# A nanobody against a Bacteroidota helix-turn-helix transcriptional regulator

Target: MQQENSEELSEREREVLQKIALGKTNKEVANELFISTHTVISHRKNITRKLGIKTVSGLTVYAILNQIISMEDIS

Starting nanobody, numbered sequentially like the target: QVQLVESGGGLVQAGDSLRLSCAASGRFSDNGIIAWFRQAPGKEREFVAAILWSDGVTYYADSVRGRFTISKDNAKNTVNLRMNSLKSEDTAIYYCAALQPPGDDDDDGGKRKLYWGQGTQVTVSS

A model of the two together, with the target as the first chain:
Amino acid sequence: MQQENSEELSEREREVLQKIALGKTNKEVANELFISTHTVISHRKNITRKLGIKTVSGLTVYAILNQIISMEDIS
Amino acid sequence: QVQLVESGGGLVQAGDSLRLSCAASGRFSDNGIIAWFRQAPGKEREFVAAILWSDGVTYYADSVRGRFTISKDNAKNTVNLRMNSLKSEDTAIYYCAALQPPGDDDDDGGKRKLYWGQGTQVTVSS
């Protein structure tokens, strides 16, 4: 894992973050994005590393603060 | 499930302080998020501050950073918002919200649930 670039989330990583912030399980994320649950877990690890946020709860607040999700989308 | 009741709102003058409390009944997830939102007249509900229940990490909207402090009291099962240096722009209905996250293990399931209190009015006059 090299740090030569900005630690911005990739397009796929933002999609994964959005869905976990909305409360989707790994299986639901995998189904919706047409990837394996293993791949979802790998994206979650990369998101955690890039943002420096270790918990699902912290990622959820990050997503709210950065308008990756809206309160209307939470069900 | 969780029921939330806010208290502490009122009419104050600019520069004053207020403390809001959010009392929770029922079970909080250790991974839960308790947050304050507010809605000013004619505007959408906006995020104010949040605290992570397990480790106490806090987050603030830029408009309130340095003036508002969120804290929790595990023994009383409450979350408080201390609001200092209030401005007329802070006038709003303040809502406590609880977001219970899903389980963090793959495939176990867990559904995020969002619970809202009824709100408490804060009015700041100049």

All structures and binding effects described here came from computational prediction, not from laboratory experiments.

## Step 1

With isoleucine in place of both Phe28 and Gly110, the prediction was for much better binding. Position 28, in CDR1, made no lasting contact before or after. In CDR3, Gly110 had only grazed target Gly23, whereas Ile110 rested against target Val56, a natural hydrophobic partner. Binder Asp108 also gained contact with target Thr25 and Asn26, and binder Arg112 with target Ser57. The contacts pointed toward CDR3, although the edits were not separated here. This design became the template, the basis for further edits.

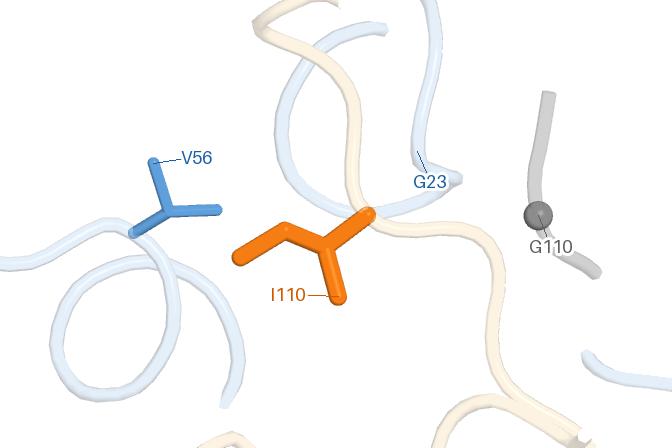
Isoleucine (orange) in place of Gly110 (gray), with target Gly23 and Val56 (blue), the old binder overlaid on the new pose. The close-ups each come from a single predicted structure, whose polar contacts are dashed; only those that persist from model to model count as bonds in the text.

## Step 2

When it came to histidine in place of Tyr59, leucine in place of Ile110 and lysine in place of Arg112, predicted binding got much worse. No reliable pose emerged. In the template, CDR2's Tyr59 had covered target Gly58, Val61 and Leu65, Ile110 had met target Val56, and Arg112 had hydrogen-bonded to target Ser57 and Thr60. Each substitution looked conservative, but any could have spoiled the fit.

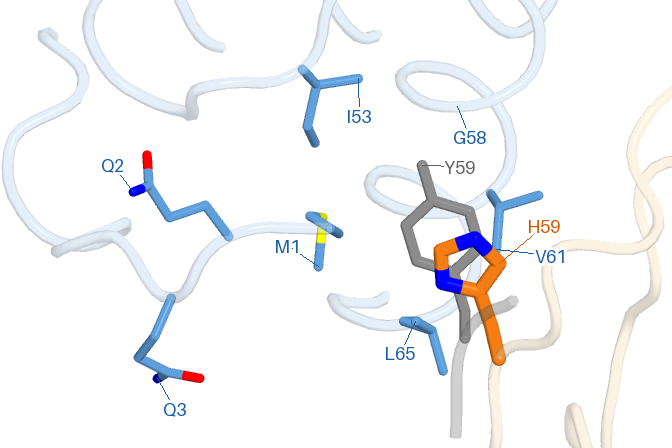
Histidine in place of Tyr59, with target residues including Gly58, Val61 and Leu65.

## Step 3

Relative to the template, alanine in place of Gly109 made the modelled interaction far weaker. This CDR3 glycine had brushed target Gly23, Lys24 and Thr25; alanine held no steady contact. Binder Leu99 gained target Ile74, but Asp108 lost its packing on target Thr25 and Asn26, and Ile110 left target Val56. The added methyl group may have disturbed the loop in this template.

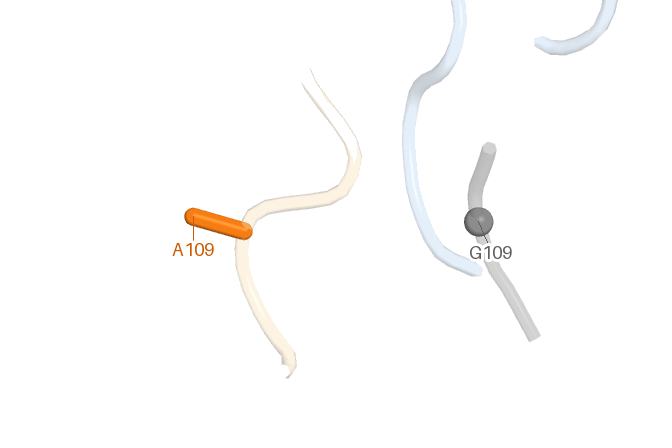
Alanine in place of Gly109, the old binder overlaid on the new pose.

## Step 4

For serine in place of Leu52, arginine in place of Tyr59 and glutamine in place of Asp108, the forecast was much poorer binding. The complex could not be modelled with confidence. Leu52, in CDR2, had leaned on target Ser57, and Asp108 had hydrogen-bonded to target Asn26. Arginine also put a charge where tyrosine had faced hydrophobic target Val61 and Leu65, though its share of the loss was unknown.

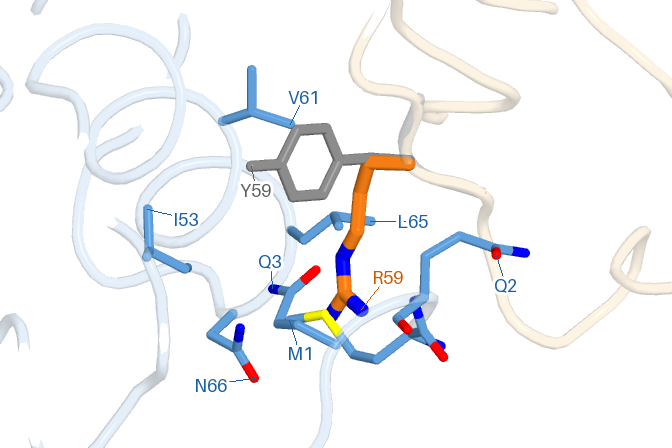
Arginine in place of Tyr59, overlaid on the earlier pose, with target residues including Val61 and Leu65.

## Step 5

As for isoleucine in place of Leu52, valine in place of Tyr59 and tyrosine in place of Lys113, predicted binding fell sharply. The pose again became uncertain. Lys113, in CDR3, had only skimmed target Ser75, so the larger contacts at stake were in CDR2. Both replacements there were hydrophobic but differently shaped, hinting that hydrophobicity alone was insufficient, although the new tyrosine could also have been responsible.

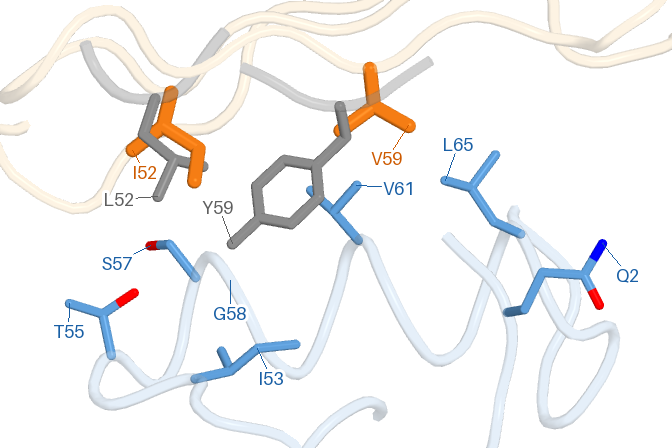
Valine in place of Tyr59 and isoleucine in place of Leu52, with target residues including Ser57, Gly58, Val61 and Leu65.

## Step 6

Compared with the template, alanine in place of Leu114 made the predicted interaction stronger. The CDR3 leucine had pressed against target Met71, while alanine only grazed Met71 and Ile74. Framework Phe37 now reached target Ile64, suggesting that the smaller side chain let the hydrophobic surfaces settle together. The gain came even though Asp108 lost its packing on target Asn26 and Arg112 its hydrogen bond to target Thr60. This design became the template.

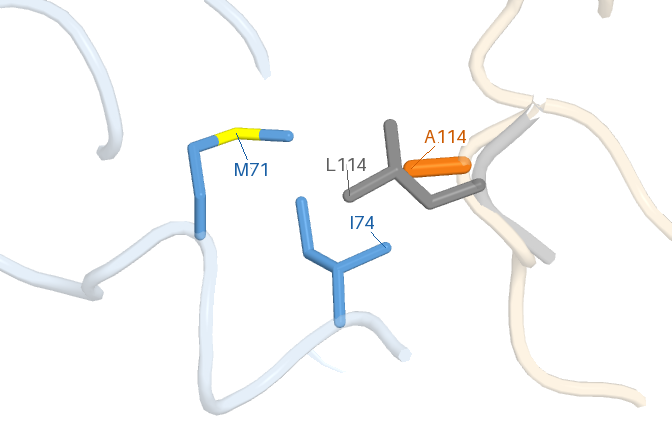
Alanine in place of Leu114, with target Met71 and Ile74.

## Step 7

The verdict on alanine in place of Gly109, now in the new template, was little predicted change. Glycine had lightly touched target Gly23 and Thr25, and alanine nestled against Thr25. The contrast with step 3 suggested that room for this methyl group depended on the rest of the loop. The edit was not kept.

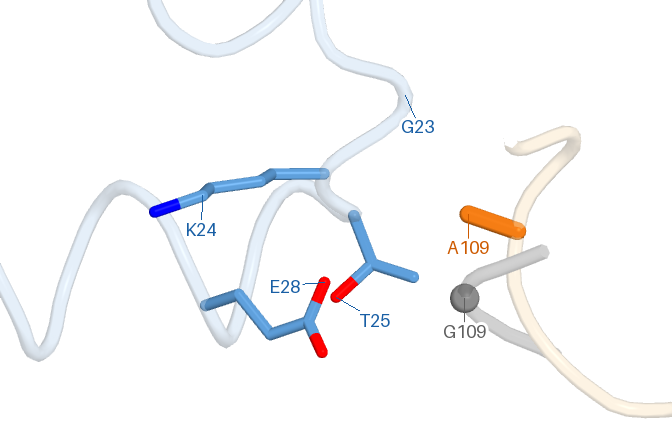
Alanine in place of Gly109, with target Gly23, Lys24, Thr25 and Glu28.

## Step 8

With glycine in place of Ile33, computed binding got much worse. This CDR1 isoleucine had fitted against Ser57, Thr60 and Val61 on a target helix, and without it no dependable pose was found. Removing the side chain probably left a gap in the core of the interface.

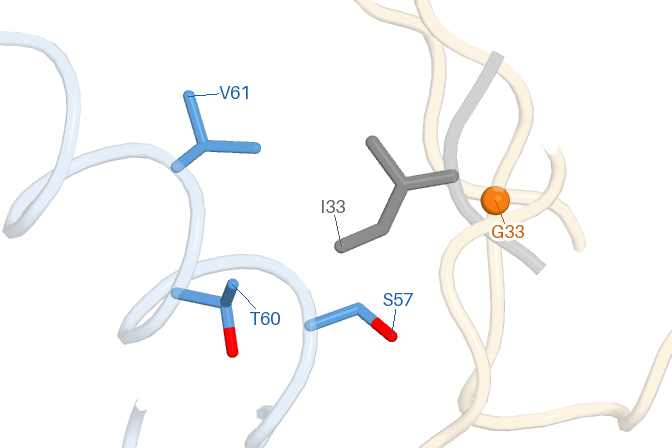
Glycine in place of Ile33, with target Ser57, Thr60 and Val61.

## Step 9

Relative to the template, arginine in place of Leu99, glutamate in place of Asp108 and aspartate in place of Gly109 greatly weakened the predicted interaction. The model found no convincing arrangement. Leu99, in CDR3, had lain against target Met71, Asp108 against target Thr25, and Gly109 near target Gly23 and Thr25. A charge beside methionine was one plausible cost, and strain in the loop another.

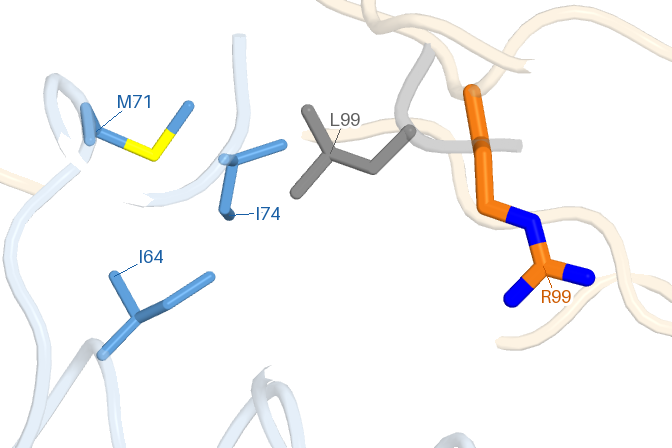
Arginine in place of Leu99, overlaid on the earlier pose, with target Ile64, Met71 and Ile74.

## Step 10

For serine in place of the binder's Val57, the outlook was essentially unchanged predicted binding. Neither residue at this CDR2 position engaged the target steadily, which probably explained why a polar side chain served as well as a hydrophobic one. The template was retained.

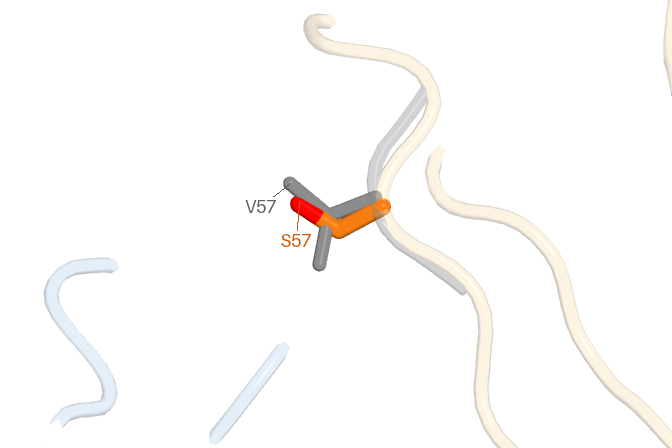
Serine in place of binder Val57.

## Step 11

Turning to serine in place of Asp30, modelled binding stayed about where it was. This CDR1 position made no lasting contact with or without its negative charge. Binder Asp108 gained a hydrogen bond to the backbone of target Asn26, without evident benefit, and the edit was set aside.

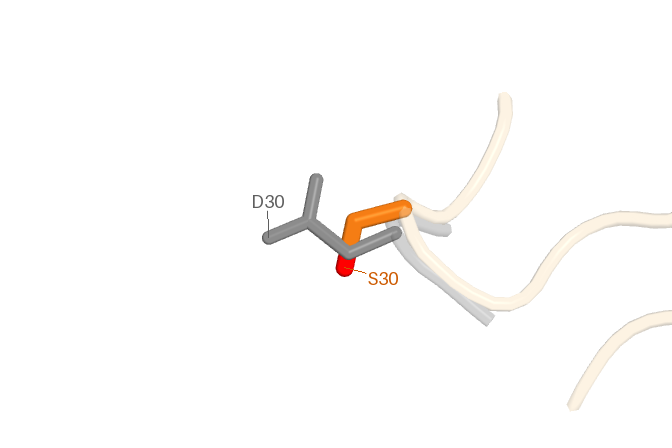
Serine in place of Asp30.

## Step 12

Against the template, histidine in place of Asp108 and asparagine in place of Arg112 made the predicted interaction far weaker. Asp108 had touched target Thr25 and Arg112 had hydrogen-bonded to target Ser57; neither replacement held a contact. Asparagine may have lacked the reach, although the edits were not separated.

The pose also shifted. Binder Phe37 traded target Ile64 for Ile74, and binder Leu99 left target Met71. New contacts from binder Arg45 to target Met71 and binder Tyr59 to target Leu65 did not compensate.

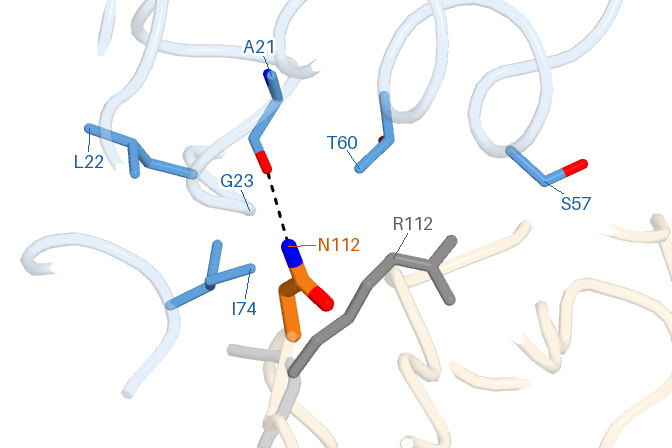
Asparagine in place of Arg112, with target residues including Ser57 and Thr60.

## Step 13

In brief, arginine in place of Asn31 left predicted binding much the same. Both residues at this CDR1 position hydrogen-bonded to target Ser57 through the binder's backbone, which plausibly made the side chain unimportant. The template did not change.

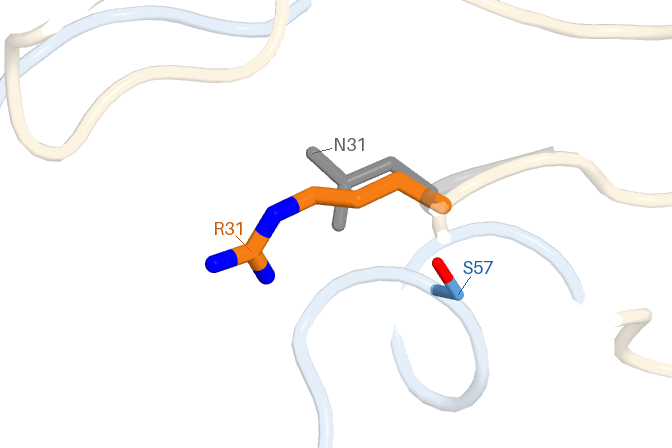
Arginine in place of Asn31, with target Ser57.

## Step 14

When it came to methionine in place of Ile110, computed binding dropped steeply. In this template isoleucine only grazed target Gly23, and methionine made similarly faint contact with Gly23 and Glu28. However, binder Arg112 lost its hydrogen bond to target Ser57. The branched isoleucine may have braced CDR3 in a way that flexible methionine could not.

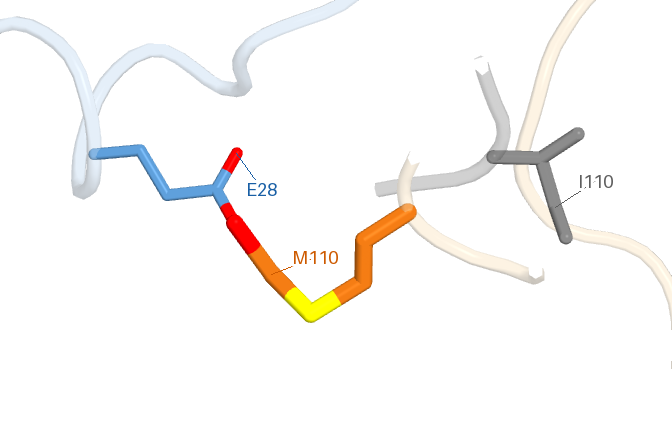
Methionine in place of Ile110, with target Glu28.

## Step 15

Relative to the template, tyrosine in place of Ile33 made the modelled interaction much weaker. The fit against target Ser57, Thr60 and Val61 gave way to an uncertain pose. Taken with the glycine result, this suggested a site with a narrow size preference, underfilled by glycine and crowded by an aromatic ring.

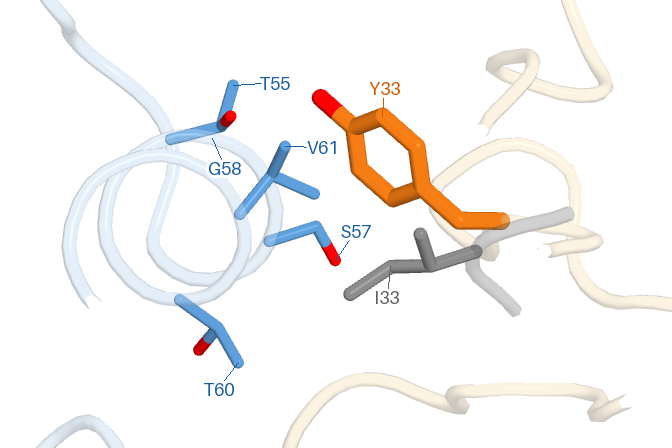
Tyrosine in place of Ile33, with target residues including Ser57, Thr60 and Val61.

## Step 16

For serine in place of Tyr59 and methionine in place of Lys113, the prediction was worse binding. Tyrosine had covered target Gly58 and Val61, while serine scarcely reached Val61. Position 113 brushed target Ile74 either way, and binder Arg112 regained its hydrogen bond to target Thr60. Loss of the ring was the likelier cause, though it was not isolated.

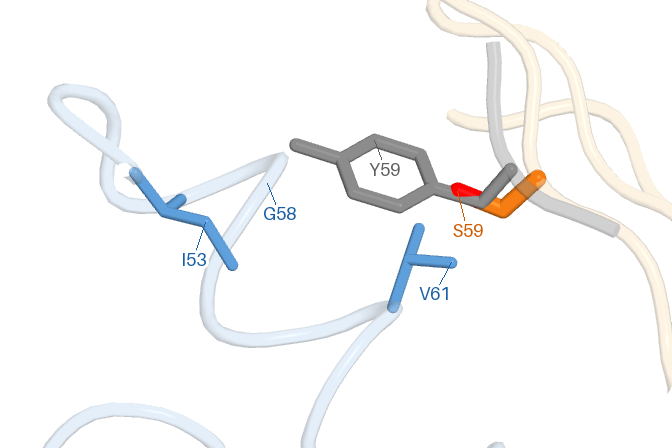
Serine in place of Tyr59, with target Ile53, Gly58 and Val61.

## Step 17

With glycine in place of Ile110, restoring the original residue, predicted binding got far worse. The faint contact with target Gly23 vanished, binder Asn31 and Arg112 both lost hydrogen bonds to target Ser57, and binder Tyr59 slid from target Gly58 toward Leu65. New links from binder Pro102 to target Gly23 and from Arg112 to the backbone of target Ala21 did not make up for this. As with methionine, the result suggested that isoleucine held the loop in shape.

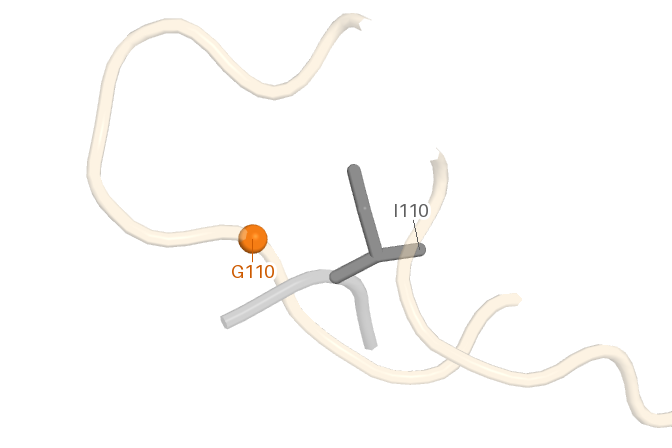
Glycine in place of Ile110.

## Step 18

Compared with the template, serine in place of Asp30, valine in place of Pro102 and alanine in place of Gly109 strengthened the predicted interaction. Positions 30 and 102 had no steady contact before or after. Ala109 sat against target Thr25, which glycine had only brushed, and binder Asp108 gained a backbone hydrogen bond to target Arg44. The serine and alanine had each been neutral alone in this template, so the gain could have come from valine reshaping CDR3 or from the combination. All three edits were kept.

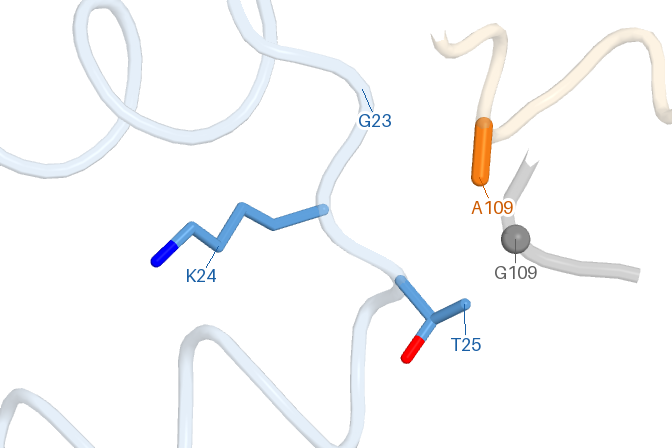
Alanine in place of Gly109, with target Gly23, Lys24 and Thr25, the old binder overlaid on the new pose.

## What the target wanted from a binder

The best design came from step 18 and carried Ile28, Ser30, Val102, Ala109, Ile110 and Ala114. Its modelled interface was confident, and its predicted binding was far better than that of the starting nanobody.

Final sequence: QVQLVESGGGLVQAGDSLRLSCAASGRISSNGIIAWFRQAPGKEREFVAAILWSDGVTYYADSVRGRFTISKDNAKNTVNLRMNSLKSEDTAIYYCAALQPVGDDDDDAIKRKAYWGQGTQVTVSS

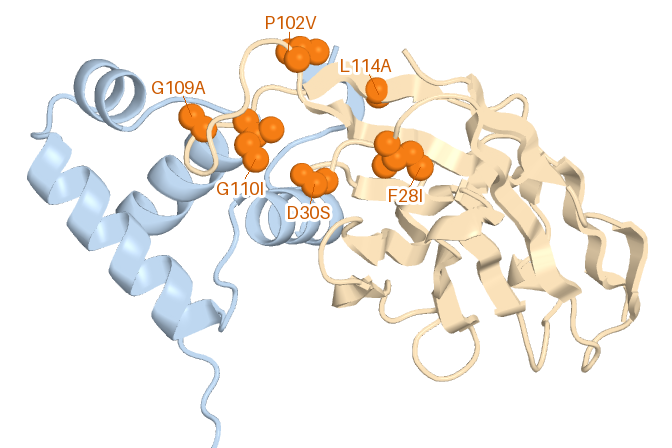
The final complex, with the target pale blue, the binder pale orange and side chains that differ from the start as orange spheres.

The predictions favored close hydrophobic cover of the target helix running through Ser57, Thr60, Val61, Ile64 and Leu65. Binder Ile33, Phe47, Ala50, Leu52 and Tyr59 supplied it. Position 33 preferred a medium-sized aliphatic side chain, and every variant that replaced Tyr59 fared worse, though always alongside other edits. Target Met71 was met by binder Phe37, Leu99 and Trp116, with small alanine favored over leucine at nearby position 114.

In CDR3, the predictions favored branched Ile110, which finally rested on target Val56, and the long reach of Arg112 to target Ser57. Binder Asp108, Ala109 and Lys111 completed the interface at target Arg44, Thr25 and Gly23 respectively, although the value of Ala109 depended on its context.

Binder positions 30, 31 and 57 tolerated the substitutions tried. The models argued against glycine or tyrosine at 33, glycine or methionine at 110 and, less certainly, new charges facing the hydrophobic surface or shorter side chains at 112.